# Fitting a minibinder to ribosomal RNA methyltransferase H

This site on bacterial ribosomal RNA large subunit methyltransferase H poses a mixed chemical problem. Aromatic and aliphatic side chains lie close to polar and charged ones, so a binder has to cover greasy surface without stranding groups that need water or a hydrogen-bond partner.

Target sequence: MKIKIINVGNKLNKWESDGIGYYQKQLPKNIKISFINLKGQQNPNLSKKEILQKEGKQVLSKISRSDFVISWDSTGKQLDSYEFSNFILDSTQSKKEIFFIIGGSHGLSMEVLNRSNQVFSASLLTFPHRLFRLILMEQIYRAFAIMQNKPYHK

Starting binder, 94 residues: SSLPEQFLRVLEVLFRRFDPRSAPRSIALAIAYFLHEARERGDAEALRAIEAYRERFERAVRDADDDDDDDDELFAELRGLADDFRRFLARLSQ

Backbone model:
Amino acid sequence: MKIKIINVGNKLNKWESDGIGYYQKQLPKNIKISFINLKGQQNPNLSKKEILQKEGKQVLSKISRSDFVISWDSTGKQLDSYEFSNFILDSTQSKKEIFFIIGGSHGLSMEVLNRSNQVFSASLLTFPHRLFRLILMEQIYRAFAIMQNKPYHK
Amino acid sequence: SSLPEQFLRVLEVLFRRFDPRSAPRSIALAIAYFLHEARERGDAEALRAIEAYRERFERAVRDADDDDDDDDELFAELRGLADDFRRFLARLSQ
């Protein structure tokens, strides 16, 4: 089972990488999680629409037509942690690879959203991007801990 | 908006969207993030405010760790701490 996280924006800093690594070490050996970092567009002369289009092209270049793709966007379906855990459990039974897409400061282009198989809401309020990635990683860990019937520690 | 106000908004989302068993870990991550940001920015006022919440949070979690069946009670207590924090921030804006 592979989970590839395409992140548009700043690379993970050390604090964030250490936190994510804590959860990665605890995943089952057959679960591989990797991050693909794409630079956000920072040209001040580009409109929001132009930024989204350029970033969208970079994202789409990393996925194939047949890939199973989940995007995180404010327009997506809002899930609680139980619903997210069930989604992950169902997906691991039916998919060998999942792509998660996290947009930059302006979100994701309509082209990326339309390509996505599912679109989930990151929050009603935008979490700071570094906090969201860490919480997402914790939630992925929780889903696999439940699937293996491991004791879930607070 | 200030770091403490951003932290409060994150807490409000966590209480609305996360189940009682998952919420304490996500709150702990939020505390760690906002303390890190406050230190990086040299924001002593934010650091003090969020540390005060952290101390109460850690006490509440420590006191509840003897019984897994009390997740709903811990969740309600942690929500109460967030309400106290909201009232505290409202006083500072006067």

The binder meets the target through its first two helices and the loop between them. All structures here are computed, and every verdict on binding comes from a prediction about the interface, with nothing measured. Each trial mutates the best design so far and is compared with it.

## The faces of the two helices

What happens when V13A and S26V are made together? Binder V13, in the first helix, rests against the target's L125 and F127, while binder S26, in the second, only grazes the target's I135, E138 and Q139.

Predicted affinity increases, and both mutations are carried forward. A13 lies against the target's T126 and F127, and V26 settles on its I135. Valine plausibly suits an isoleucine neighbor better than a hydroxyl does, and alanine may let the first helix sit closer, but their contributions cannot be separated.

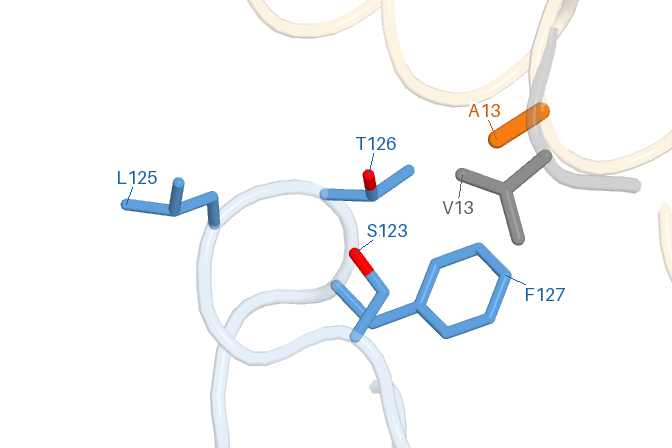
V13A is shown near target S123, L125, T126 and F127, with the old side chain gray, the new one orange and target residues blue, as in all the close-ups. These views use one predicted model apiece and draw its polar contacts as dashes; a bond that most other predictions lack is treated as absent in the text.

How does the design respond to L29A with A32E? Binder L29 nestles among the target's Y23, L134, I135 and E138, and binder A32 just reaches its W15.

Predicted affinity decreases sharply. A29 only brushes the target's W15, L131 and L134, and E32 remains marginal at W15. Elsewhere, binder V10 gains target P128 and binder Y33 gains target R130. Removing most of the leucine probably leaves nonpolar surface poorly covered, although the new charge may also cost something.

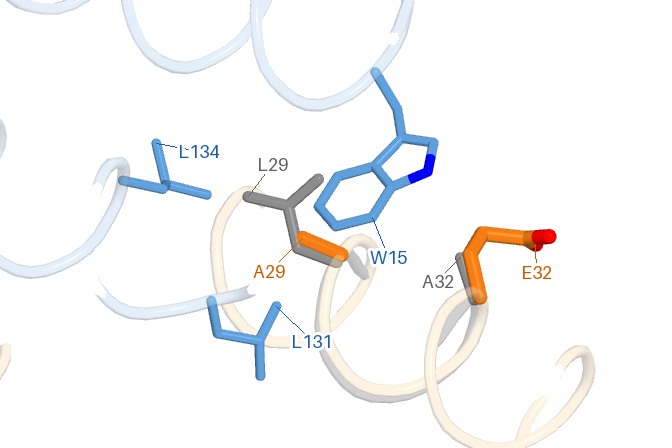
L29A and A32E are shown with target W15, L131 and L134, the old binder laid onto the new pose.

What about L29N alone, which puts an amide of similar size where binder L29 meets the target's Y23, L134, I135 and E138?

This is predicted to diminish binding greatly, and the binder can no longer be placed reliably. Taken with the alanine variant, the result suggests that position 29 needs both bulk and nonpolar character. An amide gives up water on burial and would find few partners among leucine and isoleucine side chains.

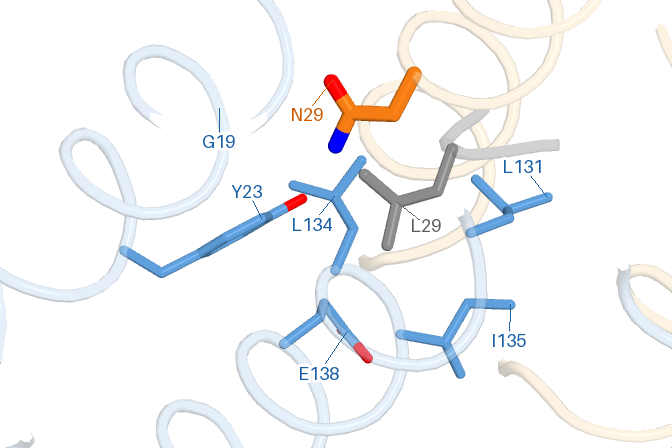
L29N is shown with target G19, Y23, L131, L134, I135 and E138.

## Around the connecting loop

What does S22A do? Binder S22, at the start of the second helix, forms a hydrogen bond with the target's S81.

A large decrease in predicted affinity follows, and the modelled binding arrangement becomes uncertain. Alanine differs from serine only by the hydroxyl, so that group probably matters, through its bond to the target or by stabilizing the start of the helix.

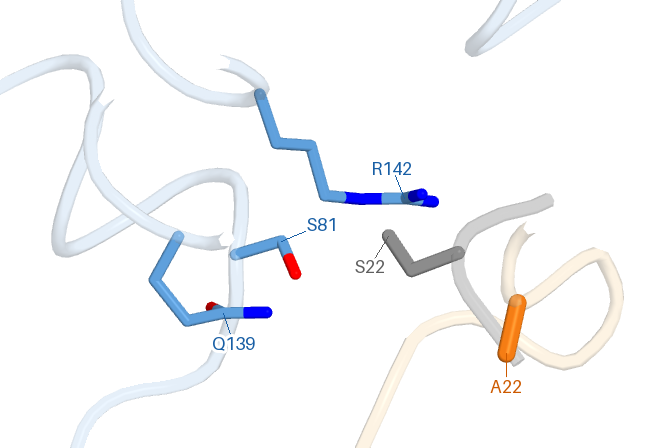
S22A is shown with target S81, Q139 and R142.

How do V10L and R17T fare together? In the binder's first helix, V10 touches the target's F127 and R17 leans on its Q78.

The pair is predicted to diminish binding severely, leaving no trustworthy model of the contacts. Leucine might crowd F127, and threonine may be too short to reach Q78. Either mutation could be responsible.

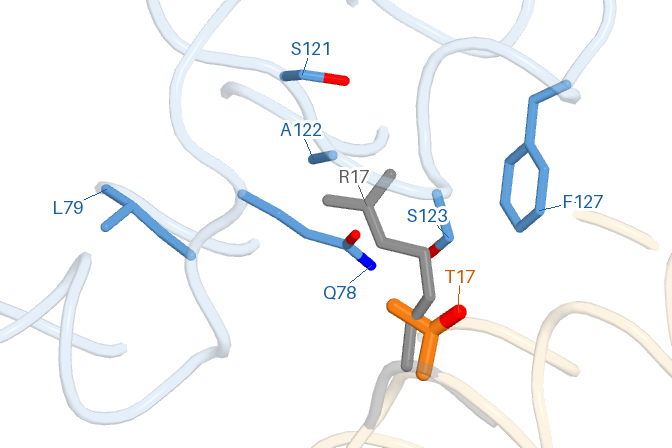
R17T is shown with target Q78, L79, S121, A122, S123 and F127.

What follows from S22Y with H36N? Binder S22 is hydrogen-bonded to the target's S81, and binder H36 lies against its W15.

Predicted affinity decreases steeply, and the binder's position is left in doubt. Tyrosine retains a hydroxyl but carries it on a large ring, so this result and S22A both fit a need for a small polar residue at 22. Losing the histidine ring beside W15 may contribute too.

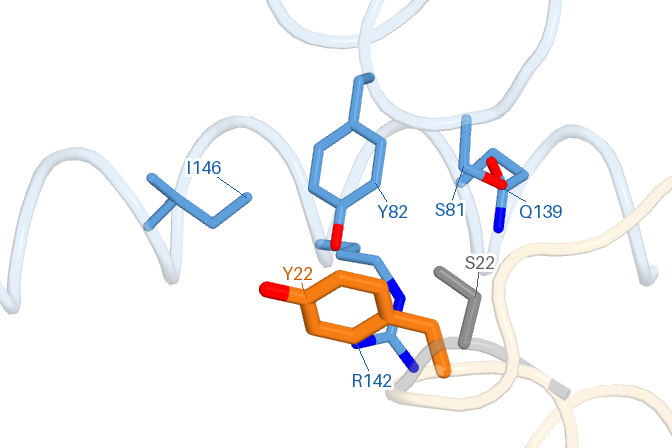
S22Y is shown with target S81, Y82, Q139, R142 and I146, the variant laid onto the earlier design's pose.

What is the effect of L14I with F34Y? Binder L14 contacts the target's F127, while binder F34 skims its P128 and L131.

These mutations are predicted to boost binding, and both join the best design so far. I14 keeps the F127 contact, and Y34 still only skims the same residues. Binder F18 now reaches target F127, and binder D19 recovers the hydrogen bond to target S81 that it had in the starting design. A subtle reseating of the loop may explain the gain, though neither mutation can claim it alone.

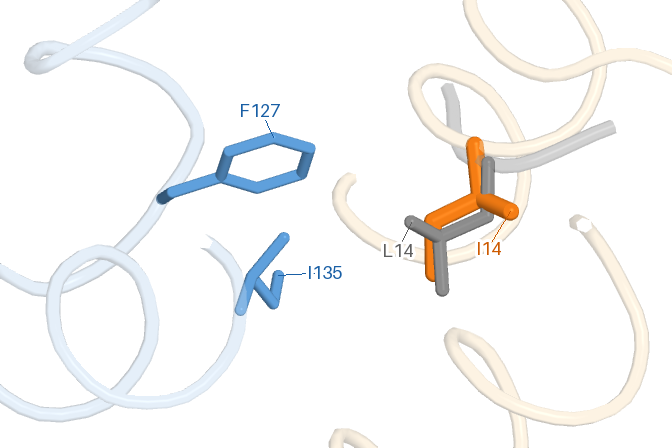
L14I is shown with target F127 and I135.

And D19I, in the loop, where binder D19 forms a hydrogen bond with the target's S81?

Here predicted affinity decreases. I19 makes only glancing contact with S81. A hydrocarbon side chain cannot accept a hydrogen bond, which is the likely cost at this polar edge.

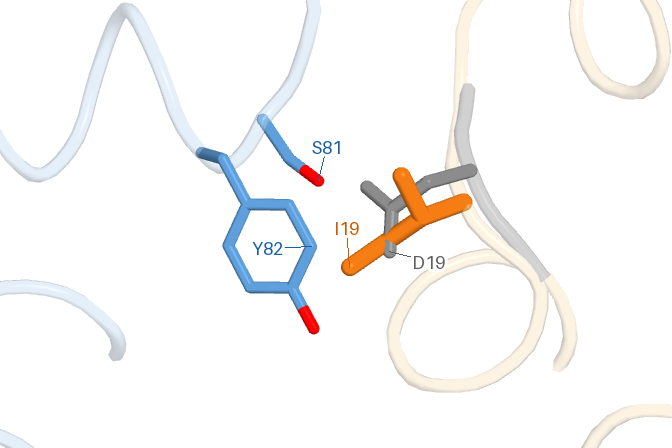
D19I is shown with target S81 and Y82.

## Away from the contact surface

What does D43A do, given that binder D43 sits in a loop with no lasting contact to the target?

Predicted affinity decreases drastically, and no dependable placement of the binder emerges. The contacts do not explain this. The aspartate may help shape the turn after the second helix, but that is conjecture.

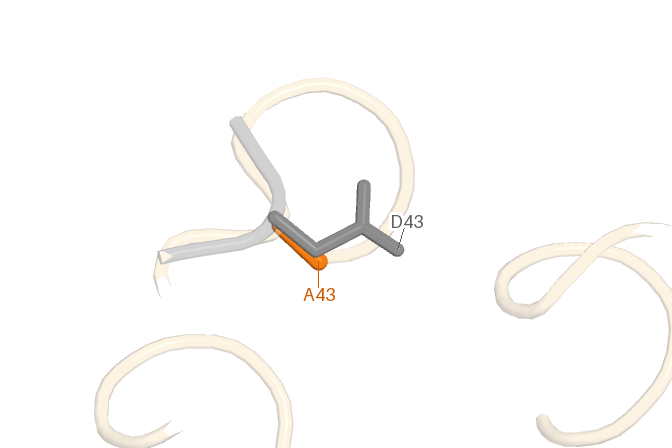
D43A is shown with the variant laid onto the earlier design's pose, with no target residue close enough to draw.

What does E51A do, given that binder E51 sits in the third helix with no lasting contact to the target?

Predicted affinity increases, and the mutation is kept. A51 also stays clear of the target, while binder R25 gains a hydrogen bond to the backbone of target Y152 and loses its contact with target E138. Any effect is presumably indirect, perhaps arising from alanine's preference for helices or from the change in charge.

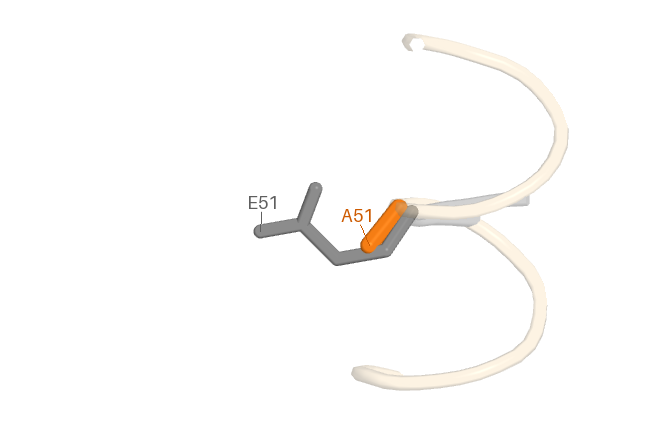
E51A is shown, with no target residue close enough to draw.

## The aromatic contacts and the charged rim

How does the binder fare with R21M and R25M? Its R21 grazes the target's Y82 and R142. Its R25 lies along the target's Y152 and hydrogen-bonds to that residue's backbone, close to the like charge of target R142.

The pair is predicted to diminish binding greatly, and the modelled complex becomes unreliable. Methionine would relieve charge repulsion, but its side chain cannot donate the hydrogen bond, which may be worth more. The two mutations are not tested separately.

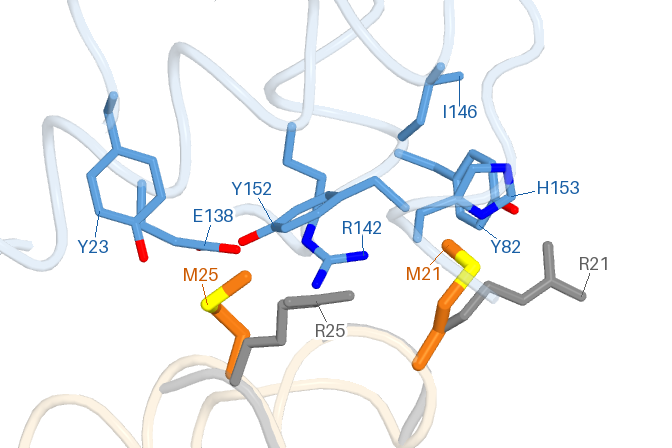
R25M and R21M are shown with target Y23, Y82, E138, R142, I146, Y152 and H153, the variant laid onto the earlier design's pose.

What comes of adding one hydroxyl and removing another, with A13S and Y33F? Binder A13 touches the target's T126 and F127, and binder Y33 touches its W15, P128 and L131.

Predicted affinity decreases by a wide margin. S13 hydrogen-bonds to target T126, and F33 keeps the tyrosine's contacts and adds target R130. However, binder R17 loses a hydrogen bond to target S123, and binder R25 loses its bond to the target's Y152 backbone. The binder may have shifted, so that local gains are outweighed by losses elsewhere.

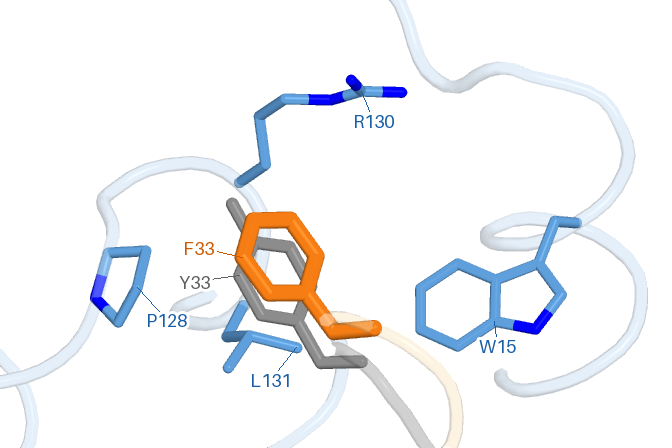
Y33F is shown with target W15, P128, R130 and L131.

What results from I14V with F18L? Binder I14 rests on the target's F127, and binder F18 spans its F127, I135 and Q139.

A large decrease in affinity is predicted. Neither V14 nor L18 holds a consistent contact with the target. Binder R17 loses its bond to target S123, and binder S22 no longer rests on target R142. In exchange, binder R21 gains a backbone hydrogen bond with target R142, and binder R25 touches target E138. The smaller side chains probably fail to reach across the patch around F127.

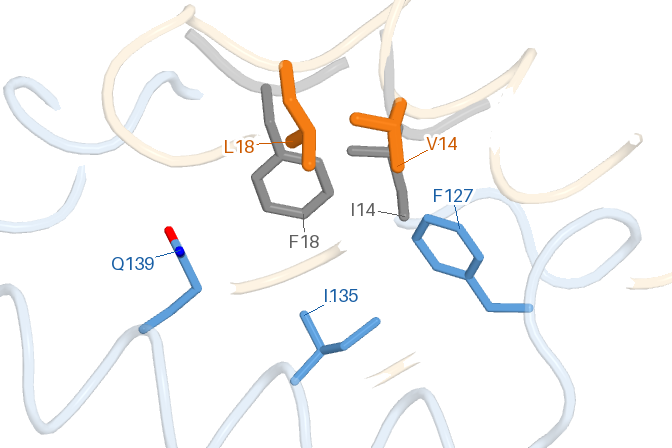
F18L and I14V are shown with target F127, I135 and Q139.

What about F18Y with R25I? Binder F18 covers the target's F127, I135 and Q139, while binder R25, near target R142, lies along target Y152 and bonds to its backbone.

Together they are predicted to diminish binding severely, with no reliable arrangement of the two chains. Tyrosine may push a hydroxyl into a snug, largely nonpolar spot, and isoleucine, like methionine, lacks arginine's hydrogen-bond donors. Either could account for the loss.

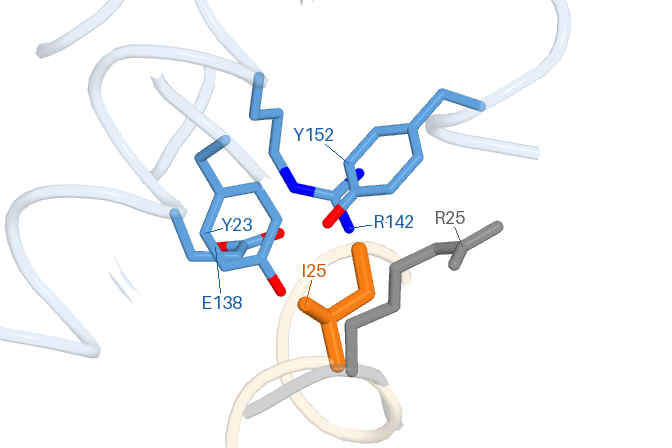
R25I is shown with target Y23, E138, R142 and Y152, the variant laid onto the earlier design's pose.

How do D19R and R21T affect the loop? Binder D19 hydrogen-bonds to the target's S81, and binder R21 lightly touches its Y82 and R142.

Predicted affinity decreases sharply. R19 contacts the target's D80 and Y82 and forms a salt bridge with D80, while T21 hydrogen-bonds to target R142. As with D19I, the bond from position 19 to S81 is gone, and exposed polar pairings may be poor compensation. The change at 21 could also matter.

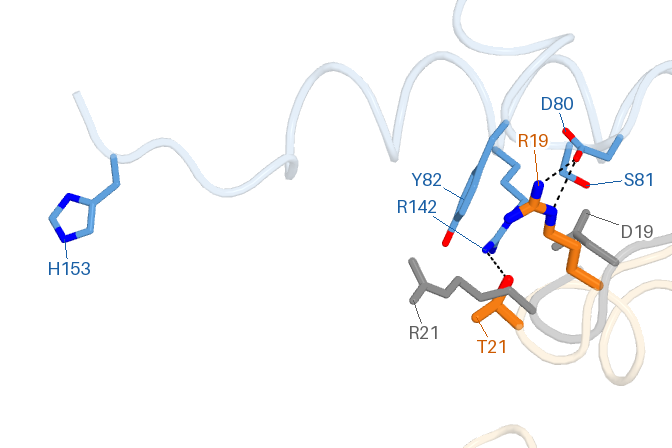
D19R and R21T are shown with target D80, S81, Y82, R142 and H153.

## What this target wants from a binder

The best design overall carries V13A, L14I, S26V, F34Y and E51A. Its predicted affinity is much higher than that of the starting binder, and its interface is modelled with confidence.

Final sequence: SSLPEQFLRVLEAIFRRFDPRSAPRVIALAIAYYLHEARERGDAEALRAIAAYRERFERAVRDADDDDDDDDELFAELRGLADDFRRFLARLSQ

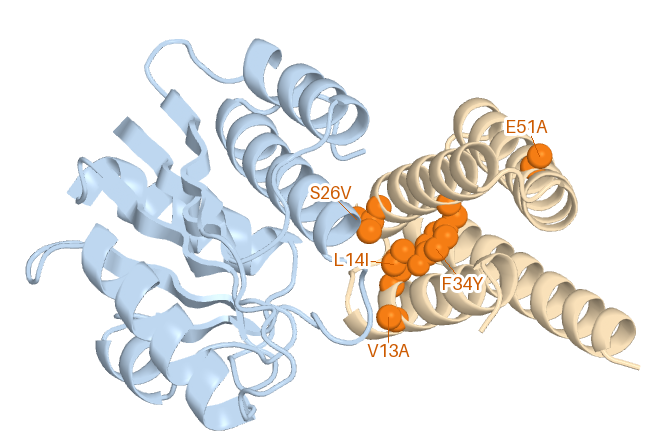
The whole final complex is shown with the target pale blue, the binder pale orange and the side chains that differ from the start as orange spheres.

The predictions favor close-fitting nonpolar side chains over the target's hydrophobic surface. Binder V10, A13, I14 and F18 gather around target F127, binder V26 meets target I135, and binder L29 covers target L134 and I135. Farther along, binder Y33 and H36 set rings against target W15, and binder Y34 meets target P128. The evidence is clearest for a bulky nonpolar residue at 29, since the other positions here change only in pairs.

At the polar edge, the predictions favor specific hydrogen bonds. Binder position 22 suits a small hydroxyl side chain, which in the final model bonds to the target's S81, Q139 and R142, and position 19 suits an aspartate that bonds to target S81. With less certainty, arginines are preferred at 17 and 25, reaching target S123 and the backbone of target Y152.

The predictions argue against shrinking 14 and 18 together, making 29 polar, or replacing the polar groups at 19 and 22 with hydrocarbon. They also caution against trading established hydrogen bonds for new ones, and against assuming that a residue off the interface, such as binder D43, is free to change.